# Fitting a nanobody to a GAF domain, swap by swap

How does a binder cover greasy side chains when charged ones lie right beside them? Burying hydrocarbon is usually favorable, but stripping water from a charge is costly. Our target, a GAF domain-containing protein from Sporosarcina, poses this problem across a surface of helices and loops.

The target sequence: MASQAAFNYQQQVEEIRQAMQCDFVALALVQSEERHFQIRWEFASGNLSQRFRRIILQSGKGIAGIVFKTGKPVFAPDAEKYCTKEDLYNYPIIAAEQIESFAAIPLFKYNRVKGILLAGCRKNNCMSIEKFELLKSLVAPTFGPYYSEELTRK

The starting nanobody: QVQLQESGGGLVQAGGSLRLSCAASGYTVSDLTVAWYRQAPGKEREFVAAILLKNFTYYADSVKGRFTISRDNAKNTVYLQMNSLKPEDTAVYYCAAYKRGSNNIFAYWGQGTQVTVSS

Structure prediction before any mutation:
């Protein structure tokens, strides 16, 4: 039986970080379990530790949970303006990786958010509007098995 | 496969100018995202500038206002115009091209060109 080449998520996360010249890139995947969803950071580049692997999120919780719930990107060129220091523990990836600016975008399969791609810097204003546009262009229109936006018919 | 060749490096005094070229072969440069990176001895490679499809441009803060990235489709070449050069701009400069496949990104790198800025 011939094997198929799989999409190399880790390599692509690394390529995005190099193309962006940012400090951190991670991909969260949405997993269906009985009666609920779990969102886990599965692949990362530039991570300070392996702590990201222990983060488990639900809809509306953390950056990935917010993107999952809304289907909309989050762009924060200054992370402190997105969340206060008192709120950082509600955003575990930001806290664990010491992120000071970031962008996170949804990835779609079956017209639902099934992945979240986050790019971050450890200095504010490093994740600029120009880098946010670059991030979106690097995954459009597709990224592996995902679409970068919802499919609509007009 | 995409092949990239940098040129235009050299020795220049502070305040001077150089234009780097990244000539592409094996693919049309208009369909590539192209970026310039630099690496000084003992330091990590750092981003300098990028030009995307539709000619959106991005610059590192350290070079904004001094460097300009551009694309010449007729010559299949991307340029980095470097003005008001400083000794801290001394580095090997690399171009990288990011080609979108059907659902993934491929990175291609040139071999680099040395830029030395003397005080």
């Amino acid at each position: 039986m011939a094997s198929q080449a799989a999409f190399n998520y880790q390599q692509q996360v690394e390529e995005i970080r190099q193309a962006m010249q940012c400090d951190f890139v991670a991909l969260a995947l949405v997993q269906s379990e009985e009666r609920h969803f779990q969102i886990r950071w599965e692949f990362a580049s530039g991570n300070l530790s392996q702590r990201f692997r222990r983060i488990i999120l639900q809809s509306g919780k953390g950056i990935a949970g917010i993107v999952f719930k809304t289907g909309k990107p989050v762009f924060a060129p200054d992370a402190e303006k997105y969340c206060t220091k008192e709120d950082l523990y509600n955003y575990p990836i930001i806290a664990a990786e010491q992120i000071e600016s970031f962008a996170a975008i949804p990835l779609f399969k079956y017209n639902r958010v099934k992945g979240i791609l986050l790019a971050g810097c450890r200095k504010n204003n490093c994740m600029s509007i120009e880098k946010f546009e670059l991030l979106k262009s690097l995954v459009a229109p597709t990224f592996g098995p995902y679409y970068s936006e919802e499919l609509t018919r007009k | 496969q995409v092949q990239l060749q940098e040129s235009g490096g050299g020795l220049v005094q502070a305040g001077g100018s150089l234009r780097l070229s990244c000539a592409a072969s094996g693919y049309t440069v208009s369909d590539l995202t192209v970026a310039w990176y630099r690496q000084a001895p003992g330091k990590e490679r750092e981003f300098v500038a990028a030009i995307l499809l539709k000619n959106f441009t991005y610059y590192a803060d350290s070079v904004k206002g001094r460097f300009t990235i551009s694309r010449d489709n007729a010559k299949n070449t991307v340029y980095l115009q470097m003005n008001s050069l400083k000794p801290e701009d001394t580095a090997v400069y690399y171009c990288a091209a990011y080609k979108r496949g059907s659902n993934n990104i491929f990175a291609y790198w040139g071999q680099g060109t040395q830029v030395t800025v003397s005080s």

All structures and binding effects here are computed estimates that await experimental confirmation. Each variant modifies the best design so far, called the template. Residues are numbered sequentially along each chain, and CDR1 to CDR3 are the nanobody's binding loops.

## 1. Positions 58, 98, 103 and 105

What should we expect from leucine in place of Tyr58, phenylalanine in place of Tyr98, glycine in place of Asn103 and leucine in place of Ile105? Tyr58 in CDR2 touches target Glu130. In CDR3, Tyr98 meets target Ala19, Asn103 meets Gly144, and Ile105 contacts Gln12, Ile16 and Leu138.

Binding is expected to improve greatly, and this becomes the template. Leu58 now rests on target Glu133 and Leu134, while Phe98 adds Leu138. Gly103 and Leu105 keep their positions' backbone hydrogen bonds. Better coverage of the target's leucines may explain the gain, though no swap is isolated.

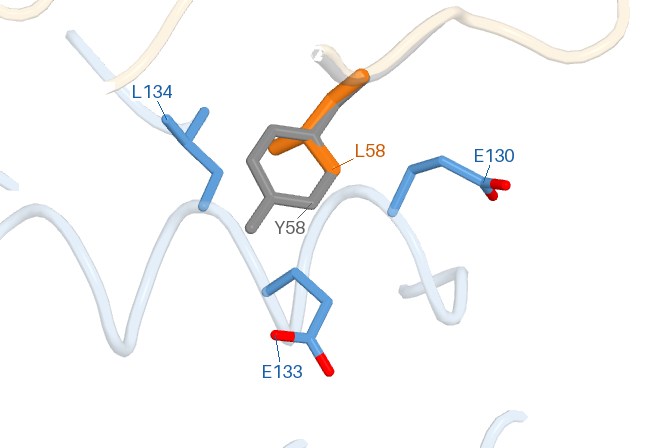
Leucine (orange) in place of Tyr58 (gray, overlaid on the new pose), with target Glu130, Glu133 and Leu134 in blue. Each close-up shows one of several predicted models, with close polar atoms joined by dashes; the text goes by what most predictions agree on, which may be fewer bonds.

## 2. Positions 33 and 104

Is leucine in place of Thr33, with valine in place of Asn104, beneficial, detrimental or neutral? Thr33 in CDR1 has no lasting contact, while Asn104 touches target Phe7 and Gln12.

Beneficial, by prediction, and both swaps join the template. Leu33 reaches target Leu134 and Ser137, and Val104 stays against Phe7. Both plausibly give exposed hydrophobic groups a nonpolar partner.

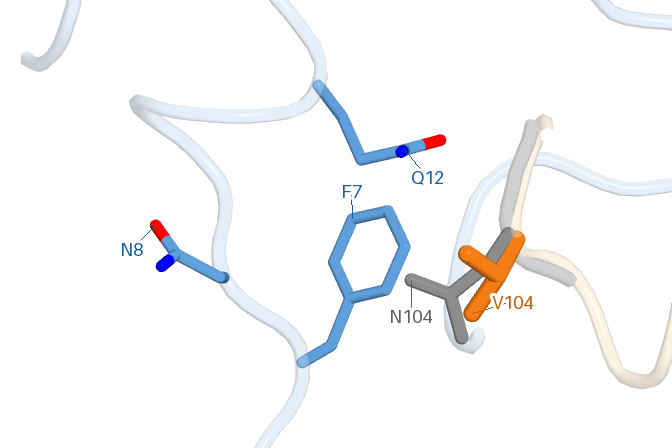
Valine in place of Asn104, with target Phe7, Asn8 and Gln12.

## 3. Positions 32 and 58

What follows from phenylalanine in place of Leu32 and tyrosine in place of Leu58? Leu32 makes no regular contact, whereas Leu58 spans target Glu130, Glu133 and Leu134.

Predicted binding becomes much weaker. Tyr58 misses target Leu134, suggesting that leucine fits this helix better. Phe32 finds no partner but could disturb CDR1.

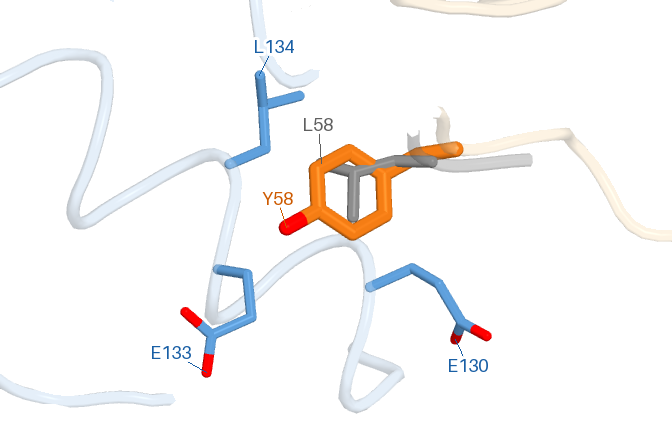
Tyrosine in place of Leu58, with target Glu130, Glu133 and Leu134.

## 4. Positions 57 and 107

Should arginine in place of Thr57 and tyrosine in place of Ala107 go forward? The old residues only graze target Glu130 and Glu15, respectively.

No, they seem to undermine modelled binding badly. Tyr107 meets target Glu15 and hydrogen-bonds to Gln18, but Arg57 engages nothing, and binder Tyr59 and Lys64 lose touch with target Glu130. Those losses may outweigh the new contacts.

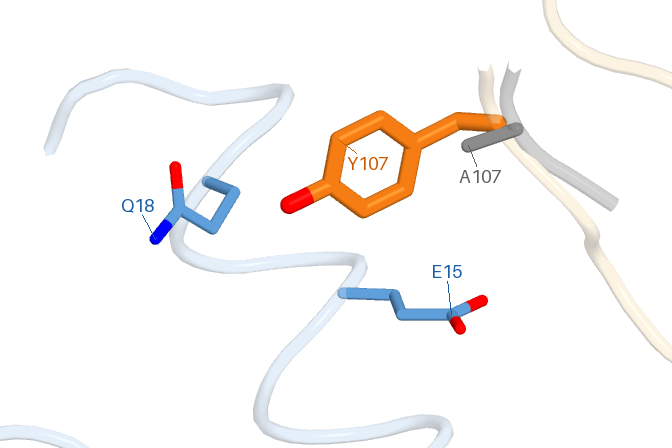
Tyrosine in place of Ala107, with target Glu15 and Gln18.

## 5. Positions 33, 58, 103 and 104

Does it help or hurt to put histidine in place of Leu33, tryptophan in place of Leu58, tyrosine in place of Gly103 and serine in place of Val104? Both leucines cover target Leu134, Gly103 bonds to Thr142 and Gly144, and Val104 touches Phe7.

It hurts severely in the prediction, and no reliable bound structure emerges. Crowding and lost hydrophobic contact are possible causes.

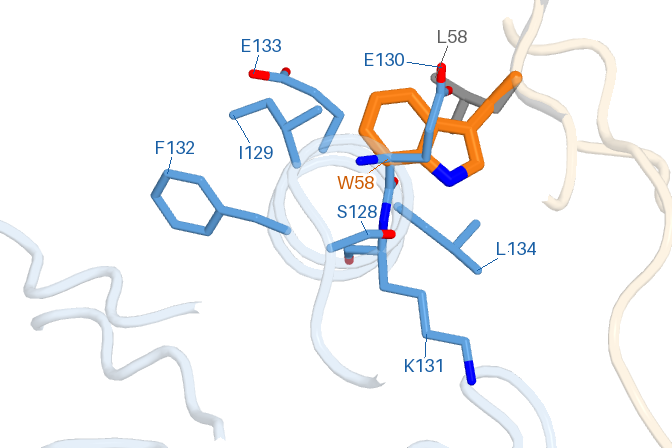
Tryptophan in place of Leu58, overlaid on the template's pose, with target Ser128 through Leu134.

## 6. Positions 54 and 101

What about aspartate in place of Lys54 and arginine in place of Gly101? Neither old residue consistently touches the target.

The pair improves predicted binding and enters the template. Asp54 forms a salt bridge with target Arg153, while Arg101 has no stable partner. The charge reversal in CDR2 is the visible explanation, although the two contributions cannot be separated.

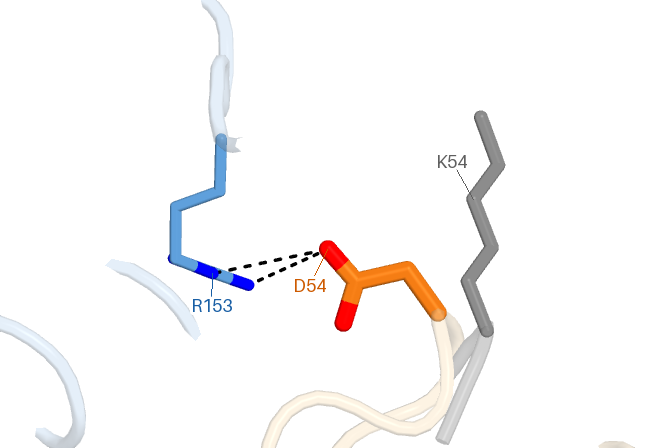
Aspartate in place of Lys54, with target Arg153.

## 7. Positions 56, 98, 101 and 104

What is the expected effect of lysine in place of Phe56, histidine in place of Phe98, serine in place of Arg101 and isoleucine in place of Val104? Phe56 lies against target Arg153, Phe98 against Ala19 and Leu138, and Val104 against Phe7. Arg101 is unengaged.

Binding is expected to fall sharply. With no dependable complex to inspect, repulsion between Lys56 and target Arg153 is only a guess.

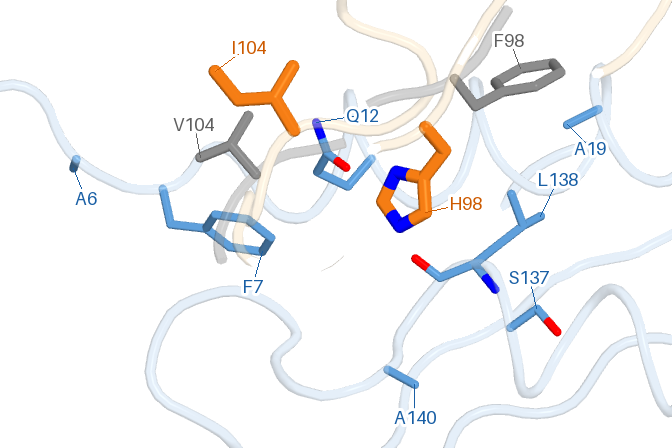
Histidine in place of Phe98 and isoleucine in place of Val104, with target Phe7, Ala19 and Leu138.

## 8. Positions 33 and 54

How should we classify threonine in place of Leu33 with proline in place of Asp54? Leu33 touches target Leu134 and Ser137, and Asp54 pairs with Arg153.

The computed effect is detrimental. Thr33 hydrogen-bonds to target Ser137 but leaves Leu134, and Pro54 cannot form the salt bridge. The new bond apparently fails to repay these losses.

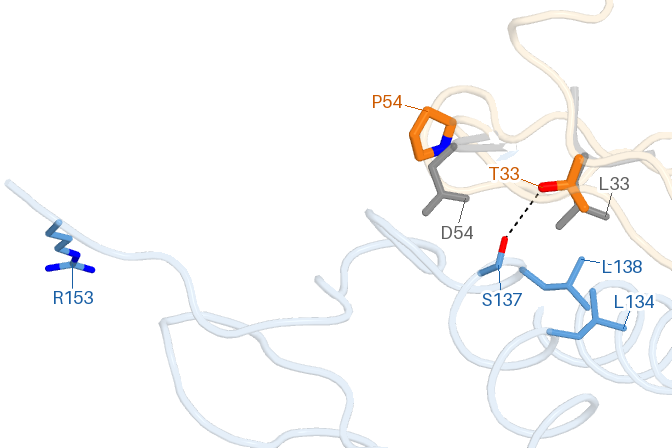
Threonine in place of Leu33 and proline in place of Asp54, with target Leu134, Ser137 and Arg153.

## 9. Positions 54, 58, 103 and 104

What happens with leucine in place of Asp54, valine in place of Leu58, glutamate in place of Gly103 and isoleucine in place of Val104? Their current target partners are, in order, Arg153, the Leu134 helix, the Thr142 loop and Phe7.

Modelled binding becomes far weaker. The salt bridge disappears, the shorter Val58 reaches only target Glu130, and Glu103 loses the backbone bond to Thr142. Ile104 keeps its contact, but the other losses probably accumulate.

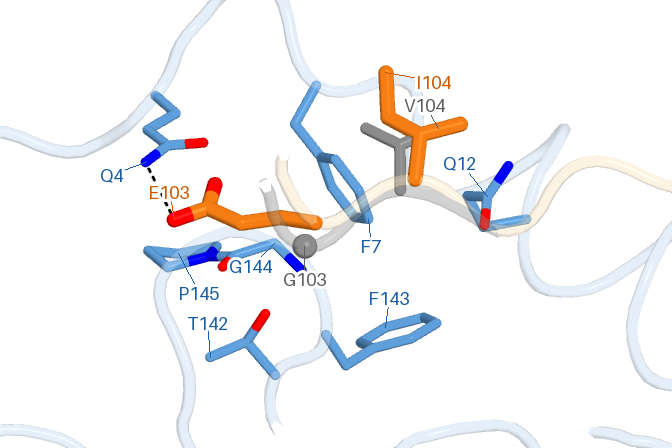
Glutamate in place of Gly103 and isoleucine in place of Val104, with target Phe7, Thr142 and Gly144.

## 10. Positions 52 and 103

Are aspartate in place of Leu52 and tyrosine in place of Gly103 worth keeping? Leu52 in CDR2 touches target Ser137, and Gly103 bonds to Thr142 and Gly144.

No, predicted binding suffers greatly, and the nanobody cannot be placed with confidence. A partly buried charge or a bulky ring against the target loop could be responsible.

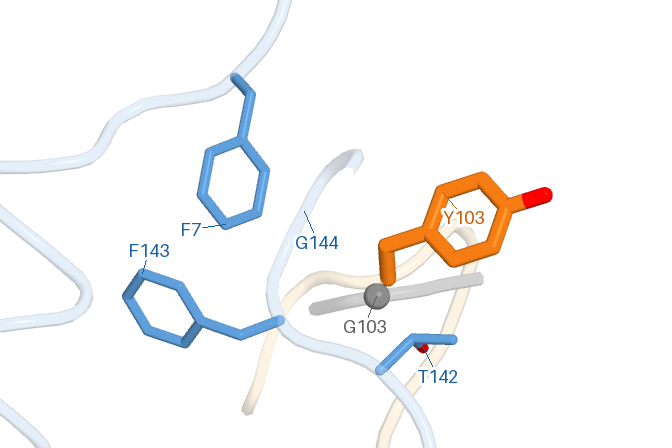
Tyrosine in place of Gly103, with target Phe7 and Thr142 through Gly144.

## 11. Positions 54 and 103

Do glycine in place of Asp54 and serine in place of Gly103 help or hurt? Asp54 holds target Arg153, and Gly103 lies along the Thr142 loop.

They hurt predicted binding. Ser103 hydrogen-bonds to target Thr142 and Gly144, so a small side chain seems to fit. The cost may come from the salt bridge that Gly54 gives up.

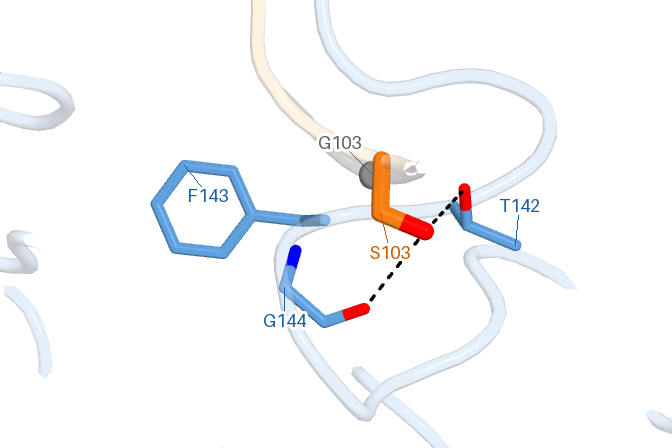
Serine in place of Gly103, with target Thr142, Phe143 and Gly144.

## 12. Positions 58, 102, 103 and 107

How about lysine in place of Leu58, threonine in place of both Ser102 and Ala107, and valine in place of Gly103? Leu58 covers the target's Leu134 helix and Gly103 bonds to its loop. Ser102 and Ala107 merely brush target Thr142 and Glu15.

The set greatly impairs computed binding and yields no trustworthy structure. Branched valine may resist the backbone shape that glycine allows, but the cause is unresolved.

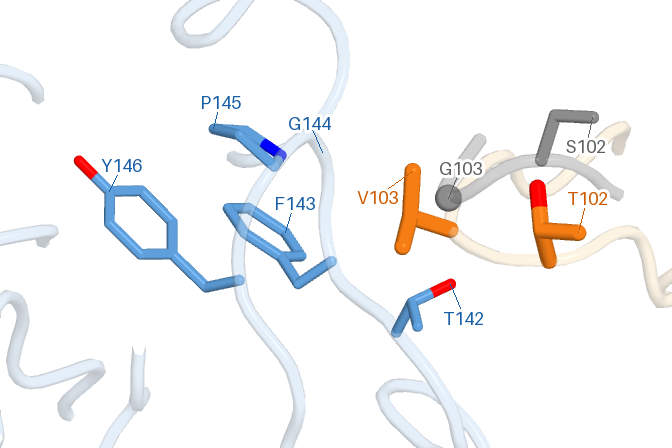
Valine in place of Gly103 and threonine in place of Ser102, overlaid on the template's pose, with target Thr142 through Tyr146.

## 13. Positions 58 and 107

What should glutamate in place of Leu58 and leucine in place of Ala107 do? Leu58 touches target Glu130, Glu133 and Leu134, while Ala107 skims Glu15.

They are expected to diminish binding greatly. The bound arrangement is uncertain, though an acid beside the target's glutamates would plausibly be repelled.

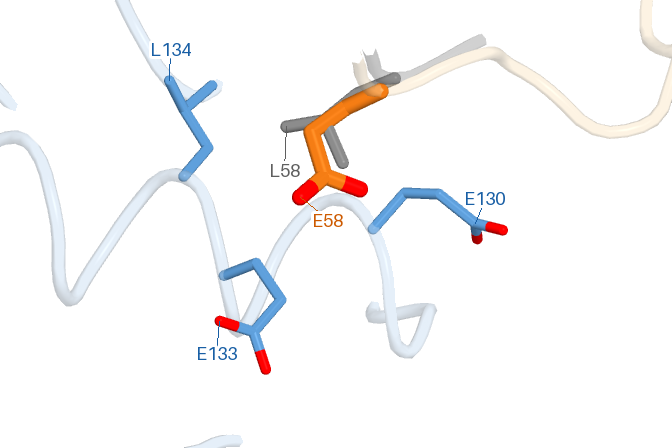
Glutamate in place of Leu58, with target Glu130, Glu133 and Leu134.

## 14. Positions 56, 98, 104 and 107

What verdict fits aspartate in place of Phe56, histidine in place of Phe98, isoleucine in place of Val104 and serine in place of Ala107? On the target, Phe56 meets Arg153, Phe98 meets Ala19 and Leu138, Val104 meets Phe7, and Ala107 grazes Glu15.

The prediction is roughly neutral, so the template stays. His98 and Ile104 preserve the old contacts, while the binder's Asp54 and Asp56 both fail to hold target Arg153. A new hydrogen bond from Ser107 to target Glu15 may compensate.

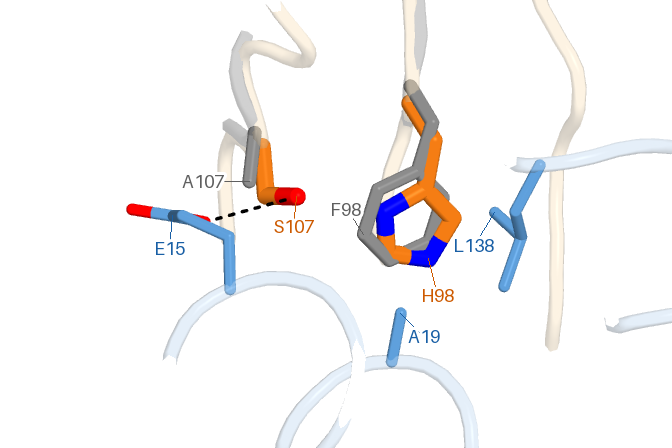
Histidine in place of Phe98 and serine in place of Ala107, with target Glu15, Ala19 and Leu138.

## 15. Positions 58, 59, 98 and 104

What results from valine in place of Leu58, serine in place of Tyr59, leucine in place of Phe98 and threonine in place of Val104? Leu58 covers the target's Leu134 helix, which Tyr59 just brushes. Phe98 touches target Ala19 and Leu138, and Val104 touches Phe7.

Predicted binding weakens greatly. Leu98 and Ser59 keep similar contacts, but Val58 retains only target Glu130, and Thr104 trades Phe7 for Gln12. Reduced hydrophobic coverage likely contributes, alongside the loss of Asp54's salt bridge and Gly103's bond to target Thr142.

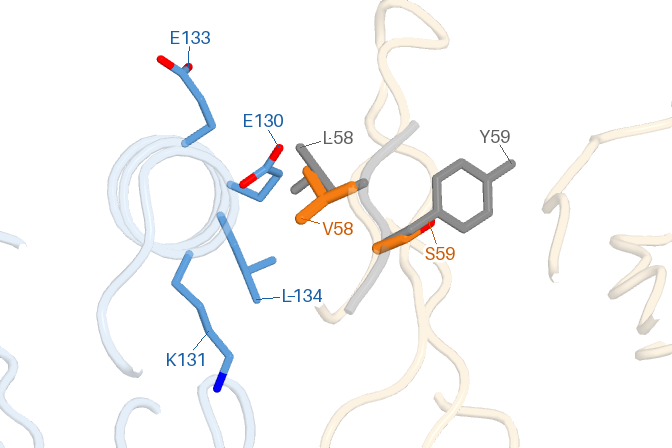
Valine in place of Leu58 and serine in place of Tyr59, with target Glu130, Glu133 and Leu134.

## 16. Positions 33 and 103

Should isoleucine in place of Leu33 and aspartate in place of Gly103 be adopted? Leu33 contacts target Leu134 and Ser137, and Gly103 bonds to Thr142 and Gly144.

No, they appear to reduce modelled binding. Ile33 misses target Leu134, perhaps because it branches closer to the backbone, and Asp103 loses the bond to Thr142. Either loss could matter.

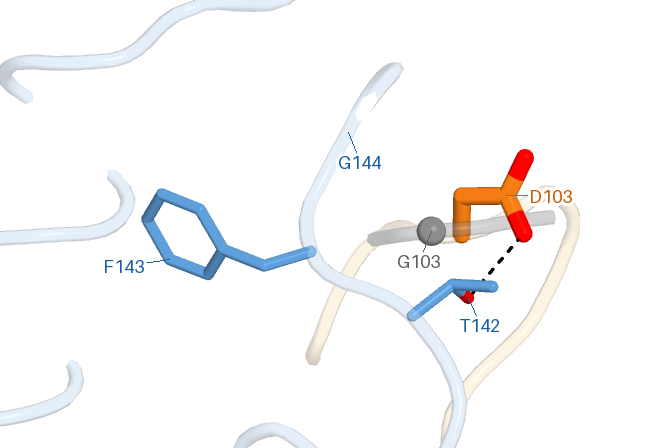
Aspartate in place of Gly103, with target Thr142, Phe143 and Gly144.

## 17. Positions 98 and 102

Does tyrosine in place of Phe98, with threonine in place of Ser102, help or hurt? Phe98 rests on target Ala19 and Leu138, while Ser102 hardly reaches Thr142.

Neither: predicted binding is about the same, and the template stands. Tyr98 keeps both partners and Thr102 has none, suggesting that the ring's hydroxyl matters little.

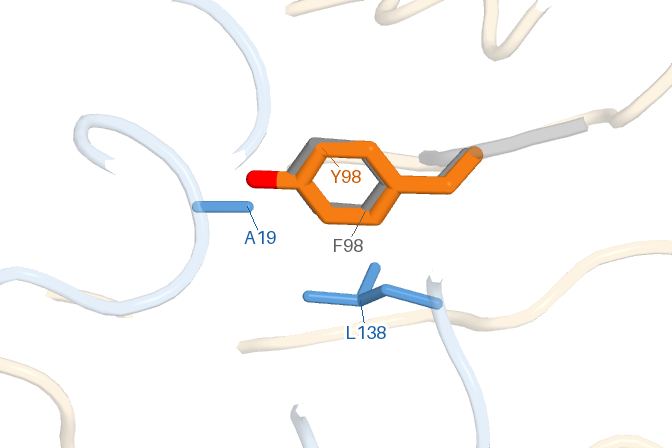
Tyrosine in place of Phe98, with target Ala19 and Leu138.

## What this target wants

The best design is variant 6, which also carries the swaps from variants 1 and 2 and is predicted to bind far better than the starting nanobody.

Its sequence: QVQLQESGGGLVQAGGSLRLSCAASGYTVSDLLVAWYRQAPGKEREFVAAILLDNFTLYADSVKGRFTISRDNAKNTVYLQMNSLKPEDTAVYYCAAFKRRSGVLFAYWGQGTQVTVSS

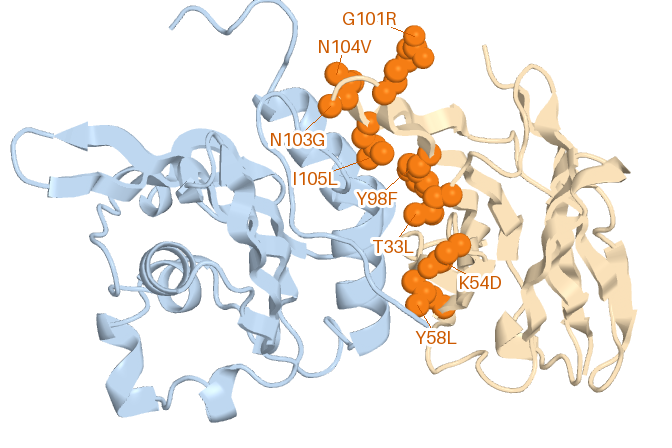
The final complex, with the target pale blue, the binder pale orange and the changed side chains as orange spheres.

The predictions favor leucines at binder positions 33 and 58, both reaching target Leu134. They also favor a ring at 98 over target Ala19 and Leu138, with binder Leu105 alongside, and a nonpolar side chain at 104 against target Phe7. Glycine is preferred at 103, where the backbone bonds to target Thr142 and Gly144. Binder Asp54 and Phe56 suit target Arg153, although other contacts may substitute.

The predictions disfavor shorter, aromatic or charged residues at 58, bulky or acidic ones at 103, and large ones at 107. Because every variant combines swaps, these preferences remain inferences.